# Substitutions in a minibinder against a tautomerase-like protein

The target is a 4-oxalocrotonate tautomerase-like domain-containing protein from Actinomycetes.

Target sequence: MPHVTIQHFPKSLTAEQRSRLVEQVTAAVREAFEVEERVISIALAPVPPEDWDARVYQPEIAAHREELAKAPGY

Starting binder sequence: SNKAEKKAEKLLKKGLKGPFSIKVEMEDENGEIIATIYALLLMAEDEDTGEDEYAFLFNMSKKEPGSDKKIKKLEKSFMKIMIDFLKQ

This is the structural model for those sequences.
Amino acid sequence: MPHVTIQHFPKSLTAEQRSRLVEQVTAAVREAFEVEERVISIALAPVPPEDWDARVYQPEIAAHREELAKAPGY
Amino acid sequence: SNKAEKKAEKLLKKGLKGPFSIKVEMEDENGEIIATIYALLLMAEDEDTGEDEYAFLFNMSKKEPGSDKKIKKLEKSFMKIMIDFLKQ
Repeated sequence: MPHVTIQHFPKSLTAEQRSRLVEQVTAAVREAFEVEERVISIALAPVPPEDWDARVYQPEIAAHREELAKAPGY
Repeated sequence: SNKAEKKAEKLLKKGLKGPFSIKVEMEDENGEIIATIYALLLMAEDEDTGEDEYAFLFNMSKKEPGSDKKIKKLEKSFMKIMIDFLKQ
């Protein structure tokens, strides 16, 4: 079962952006893993800007650089 | 790749304007995490021009070989989501 967490700055997403992002991520996960939407969970987790590097970037992205499959080419 | 990582590090130094990350944890039927995928959109304002700059990073950690096709499909979908977000 896919569990999705979306981290963002507390005031960086409008209600419309949040709704669209949730919808698009749900569809992407459903299609990639061929699961029913009802088994996908999505949580939105605000992270203060001063905490972003230590809580998000370093532990989740930078620590796993050697496992990076692809970065955008644009 | 190295190019995208260098851009991301540049943006982190400029002060971010509204990044978001997407973390996907795949569980098996016993509740054990068998894969963790991260995608990150970084956005910052260039102080000299006032224009926004962005970077997209995608990272994954796998416990099981053979899931590469599903992960690549997810990455392409997340890139499309980023592009749509930037058009808003």

All structures and binding effects here are computed rather than measured, and they may be mistaken.

## The third strand and the ends of the first

The starting binder serves as the reference until a variant improves on it. The first substitution, S61→N, replaces a third-strand serine that only grazes target H64. Predicted binding is unchanged, so serine stays. Asparagine rests more fully against H64, but this contact apparently adds little.

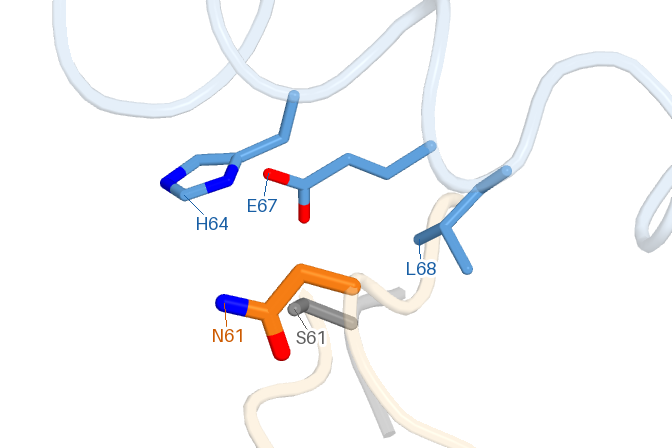
S61→N is shown with the old side chain in gray, the new one in orange, and target H64, E67 and L68 in blue. In every panel, a dashed line is a polar contact in that particular model; the discussion ignores those that don't recur across predictions.

P19→A alters the start of the binder's first strand, where proline lies against target F9 and W52. Predicted binding is greatly improved, and this variant becomes the reference. Alanine keeps both contacts and adds a backbone hydrogen bond with F9. Proline has no amide hydrogen to donate, so replacing it probably lets the binder and target strands pair further. Contacts also shift elsewhere, including a new hydrogen bond from binder E9 to target Y57.

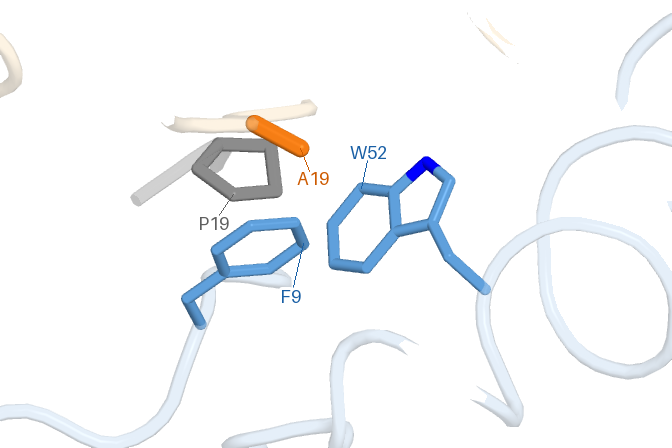
P19→A is shown with target F9 and W52.

At the strand's other end, E27→K replaces a glutamate that hydrogen-bonds to target H3 and pairs through its backbone with target M1. The charge reversal is predicted to be neutral and is not kept. Lysine loses H3 but preserves the backbone bond, suggesting that the side-chain contact is dispensable.

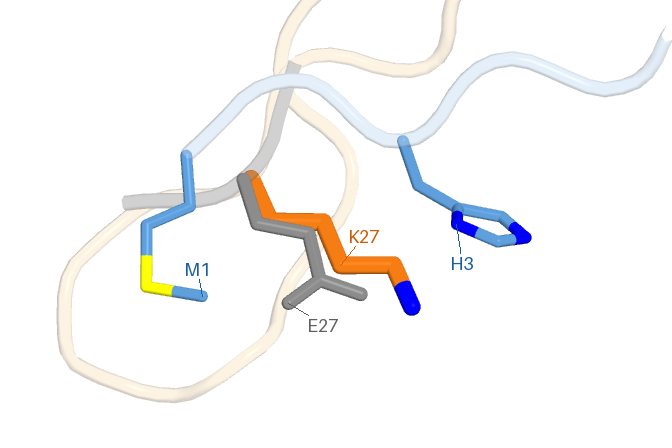
E27→K appears beside target M1 and H3.

The next variant combines A19→L, beside target F9 and W52, with Y38→H, which replaces a second-strand tyrosine touching target E60 and I61. Computed binding goes down, and the reference stands. Both new residues keep those partners, and histidine adds a hydrogen bond to the E60 backbone, while binder E9 loses target Y57. Leucine may be too bulky or histidine a poorer fit, but their effects cannot be separated here.

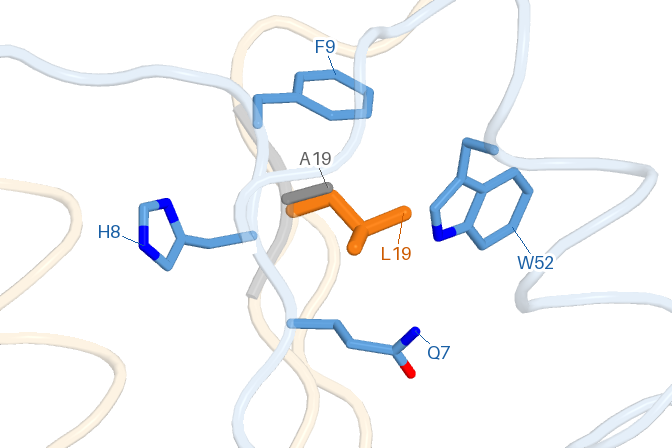
A19→L is shown among target Q7, H8, F9 and W52.

## Around target M1 and F33, and along the third strand

E27→I removes the glutamate beside target M1 and H3, while I71→V shortens a second-helix residue touching target F33. The pair is predicted to be tolerated, without displacing the reference. Isoleucine retains only the backbone bond to M1, and valine makes no lasting target contact. Neither original side chain seems essential.

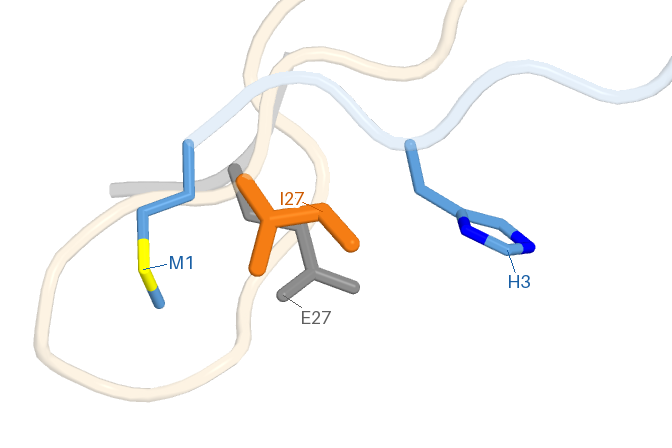
E27→I is drawn with target M1 and H3.

M26→L exchanges a first-strand methionine that nestles against target P2 and F33. Predicted binding is unchanged, and methionine is retained. Leucine reaches the same partners, as might be expected of a hydrophobic side chain of similar size.

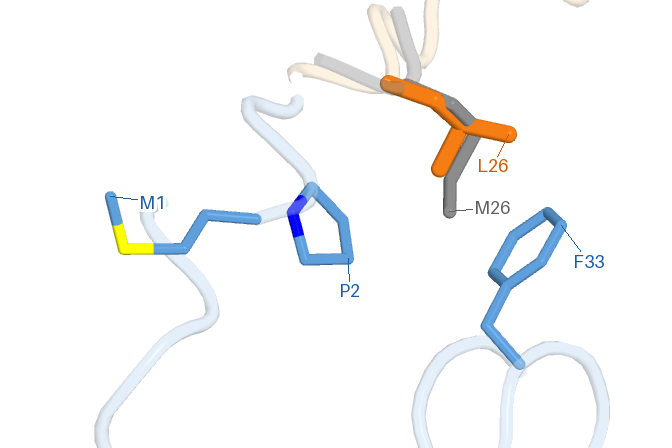
M26→L appears with target M1, P2 and F33.

K62→R changes a third-strand lysine that has no persistent partner on the target. Computed binding holds level, leaving the reference in place. Arginine finds no partner either, which probably explains the indifference.

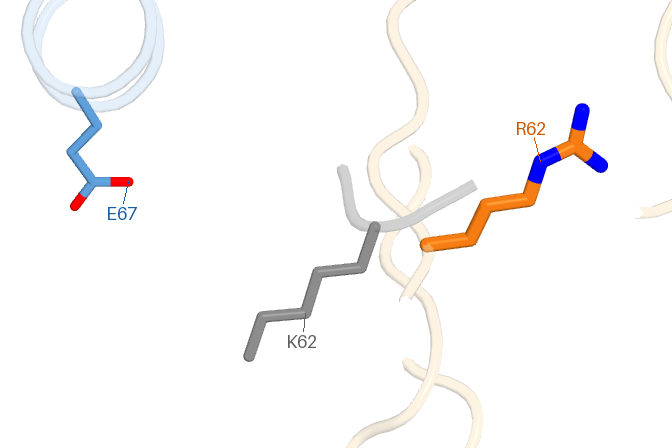
K62→R is shown with target E67.

Next door, S61→A removes the hydroxyl of a serine that, in the current reference, brushes target E67. The substitution is predicted to be neutral and is set aside. Alanine has no stable contact. Together with the asparagine variant, this suggests that binder position 61 is peripheral.

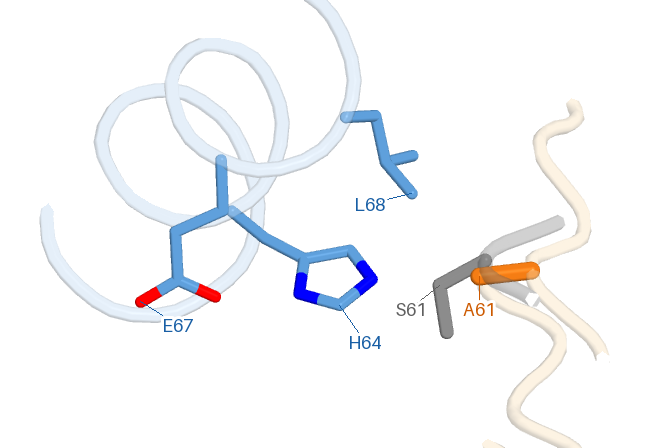
S61→A is drawn alongside target H64, E67 and L68.

## The middle of the binder's sheet

K23→T and M26→V shorten two first-strand residues. The lysine pairs with the backbone of target T5 and forms a salt bridge with target E60, while the methionine touches target P2 and F33. Predicted binding is unchanged, so neither substitution is carried forward. Threonine keeps the backbone pairing and hydrogen-bonds to E60, and valine still reaches P2 and F33. The smaller residues appear to fill much the same roles.

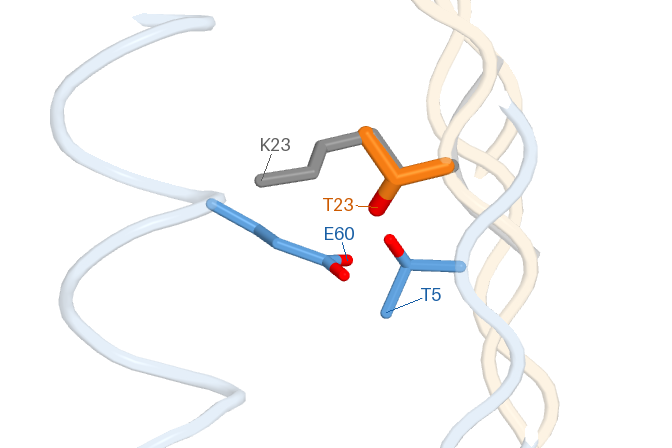
K23→T is shown with target T5 and E60.

E9→K reverses the charge of a first-helix residue hydrogen-bonded to target Y57, and Y38→W enlarges the ring beside target E60 and I61. Together they are predicted to be tolerated, and the reference remains. Lysine only skims Y57, while tryptophan keeps E60 but loses I61. The lost contacts may be minor, or offset by a new one between binder N59 and target H64.

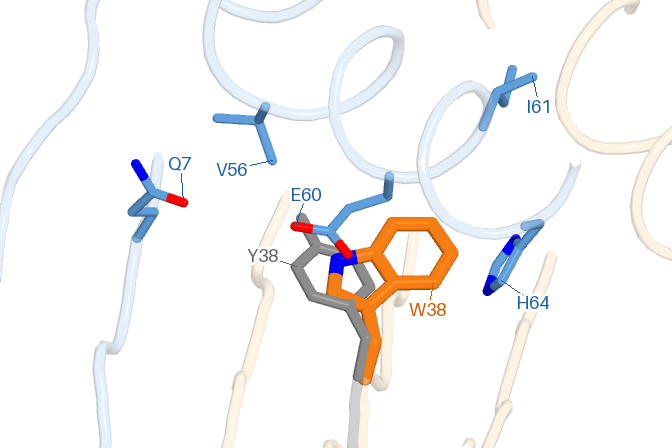
Y38→W appears among target Q7, V56, E60, I61 and H64.

V24→R replaces a first-strand valine resting on target V4, and K73→S replaces a second-helix lysine salt-bridged to target E31. This variant is predicted to weaken binding and is dropped. Serine loses touch with the target, while arginine extends among target V4, V29 and F33. Binder M26 loses target P2 and F33, and binder A19 loses its backbone bond to target F9. A long, charged side chain in this hydrophobic patch plausibly disturbs the strand, although the missing salt bridge could contribute.

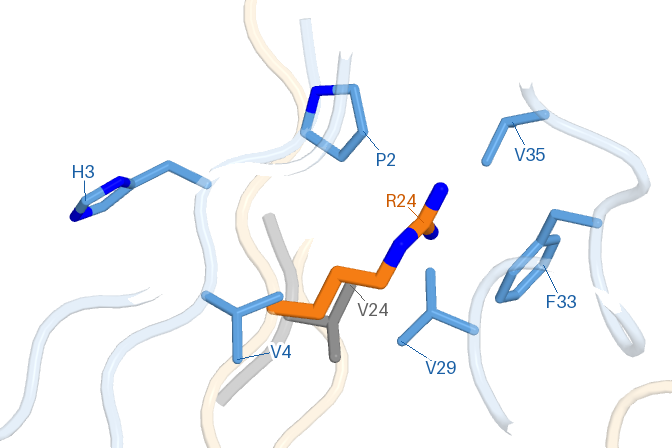
V24→R is shown with target residues including P2, V4, V29 and F33.

N2→S changes a first-helix residue with no regular target contact, and I37→L a second-strand residue touching target F33. Computed binding stays about the same, and neither is adopted. Serine also lacks a partner, and leucine makes only glancing contact with F33, so close packing from binder position 37 seems unnecessary.

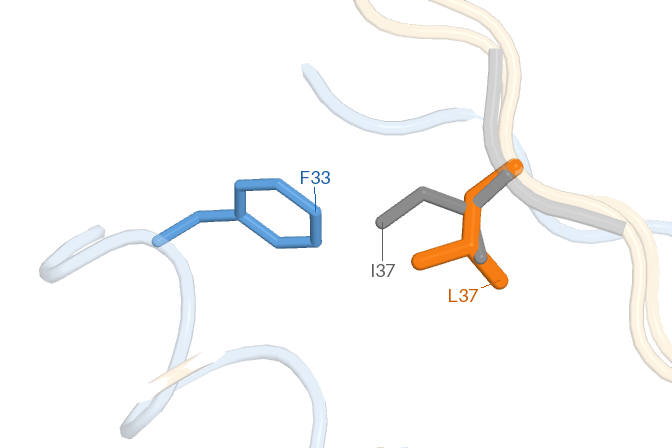
I37→L is drawn beside target F33.

Y38→Q removes the binder's aromatic ring from beside target E60 and I61. The effect is predicted to be neutral, and tyrosine stays. Glutamine touches only E60, as tryptophan does, which suggests that this position requires neither a ring nor contact with I61.

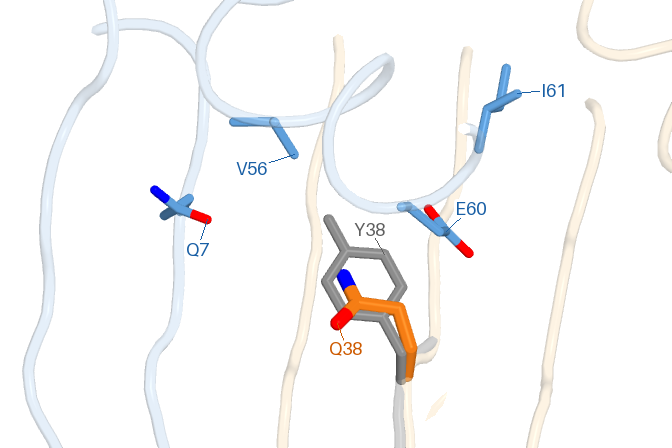
Y38→Q appears with target Q7, V56, E60 and I61.

## Opposite target M1, H3 and T5

E27→F puts an aromatic ring in place of the glutamate that bonds to target H3 and the M1 backbone. Predicted binding is unchanged, as is the reference. Like lysine and isoleucine, phenylalanine keeps just the backbone bond, which appears insensitive to side-chain chemistry.

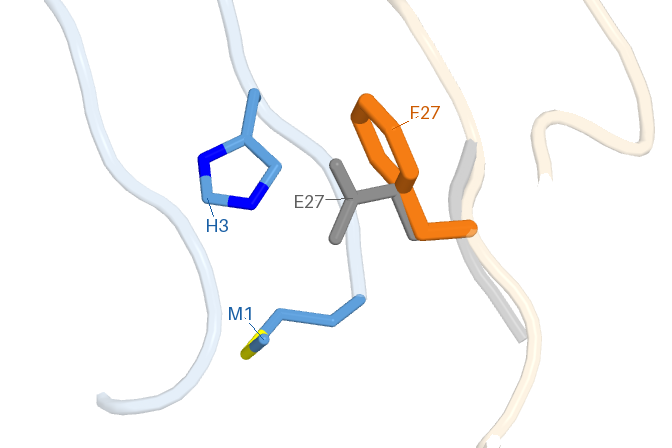
E27→F is shown next to target M1 and H3.

K23→Q removes the charge from the lysine that pairs with target T5 and forms a salt bridge with target E60. The substitution is predicted to be tolerated but is not retained. Glutamine keeps the T5 backbone bond and loses E60 altogether. The salt bridge evidently contributes little, perhaps because water competes for both charges.

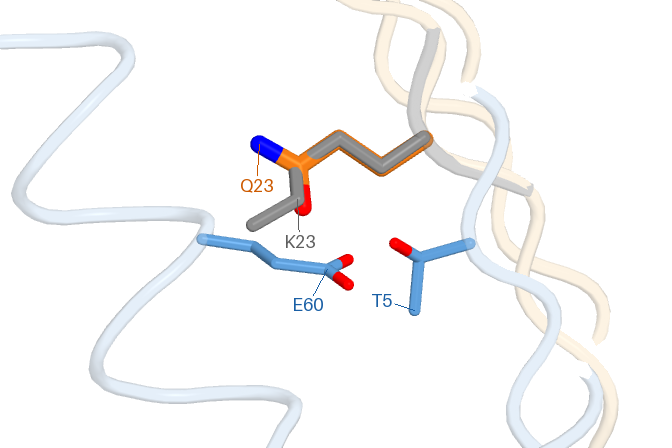
K23→Q is drawn with target T5 and E60.

E27→H again replaces the glutamate facing target M1 and H3. Computed binding is essentially the same, so glutamate remains. Histidine keeps the backbone pairing and trades the H3 contacts for a further hydrogen bond to the M1 backbone. With charged, aliphatic and aromatic residues all faring alike, binder position 27 seems to have little preference.

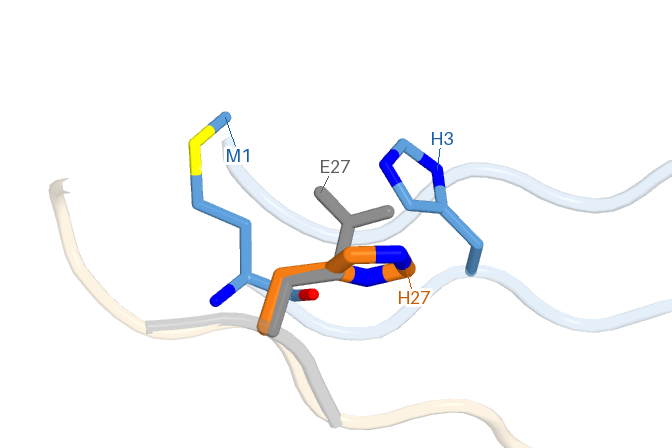
E27→H appears alongside target M1 and H3.

## Around target W52 and the helix bearing A28

F20→I replaces a first-strand ring touching target I6, H8 and L21, while L40→E replaces a second-strand leucine lying against target W52 and Y57. The pair is predicted to strengthen binding, and both substitutions enter the reference. Isoleucine keeps I6 and H8. Glutamate gives up Y57 but stays against W52 and hydrogen-bonds to it, presumably through the indole NH. Binder I22 now reaches target V25, and binder L57 reaches target Y57. The new bond, a closer fit around the smaller isoleucine, or both could be responsible, since neither substitution is tested alone.

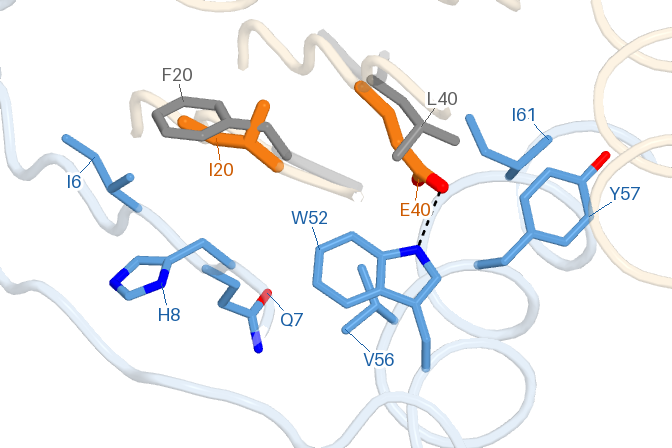
F20→I and L40→E are shown with target residues including I6, H8, W52 and Y57.

A19→L, beside target F9 and W52, is now paired with L74→F, at a second-helix leucine touching target A28, A32 and F33. The combination is predicted to be deleterious and is discarded. Both positions keep their partners, and phenylalanine adds target V29. In the first helix, however, binder E5 loses target I61 and R65, and binder A8 loses target Y57. Both variants containing A19→L reduce predicted binding and shed first-helix contacts, which points to crowding by leucine without proving it.

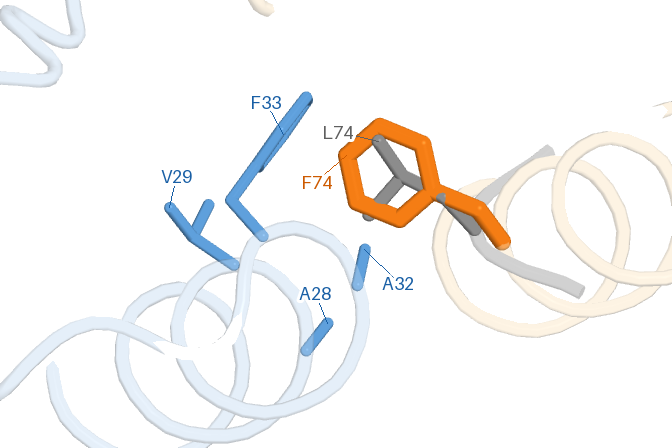
L74→F is drawn among target A28, V29, A32 and F33.

S21→A changes a first-strand serine that pairs with the target Q7 backbone and touches target W52, and K73→R changes the lysine salt-bridged to target E31. Predicted binding is unchanged, and the reference is kept. Alanine preserves both of serine's contacts, whereas arginine has no sustained partner. The salt bridge thus looks expendable, making V24→R the likelier cause of the loss when paired with K73→S.

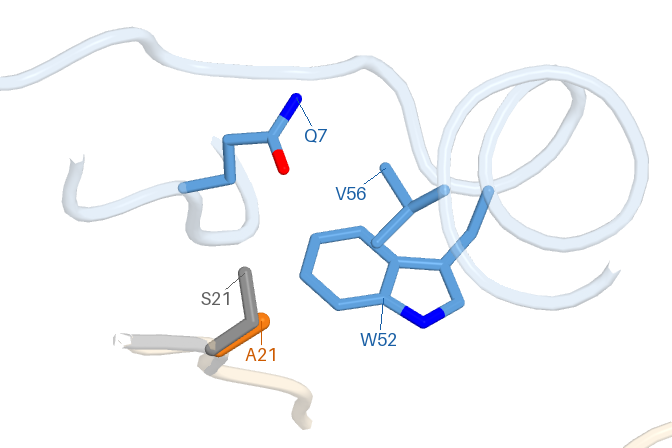
S21→A appears with target Q7, W52 and V56.

## The interface as a whole

The best design carries P19→A, F20→I and L40→E. Its predicted binding is greatly improved over the start, and its interface is modelled with confidence.

Final binder sequence: SNKAEKKAEKLLKKGLKGAISIKVEMEDENGEIIATIYAELLMAEDEDTGEDEYAFLFNMSKKEPGSDKKIKKLEKSFMKIMIDFLKQ

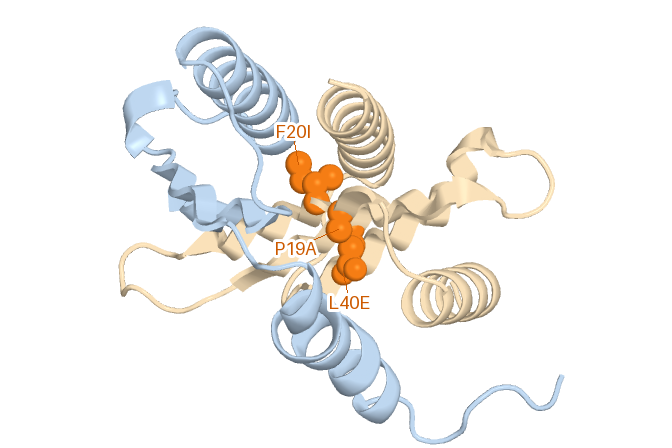
The final complex is shown with the target in pale blue, the binder in pale orange, and side chains that differ from the start as orange spheres.

The predictions favor a binder strand whose positions 19, 21, 23, 25 and 27 pair with the backbone of target F9, Q7, T5, H3 and M1. Position 19 does best with a small residue bearing an amide hydrogen, here alanine, while 21, 23 and 27 accept other side chains. The intervening binder residues I20, I22, V24 and M26 supply hydrophobic contacts. Binder L74, F78, I81 and F85 extend that surface along the target helix spanning L21 to F33, although none is varied alone.

Around target W52, the favored design offers a hydrogen-bond acceptor at binder position 40, supported only in combination with isoleucine at 20. The salt bridges from binder positions 23 and 73, and the side chains at 61 and 62, appear to matter little. The predictions argue most clearly against proline at binder position 19 and, more tentatively, against a bulky residue there or a long, charged one at 24.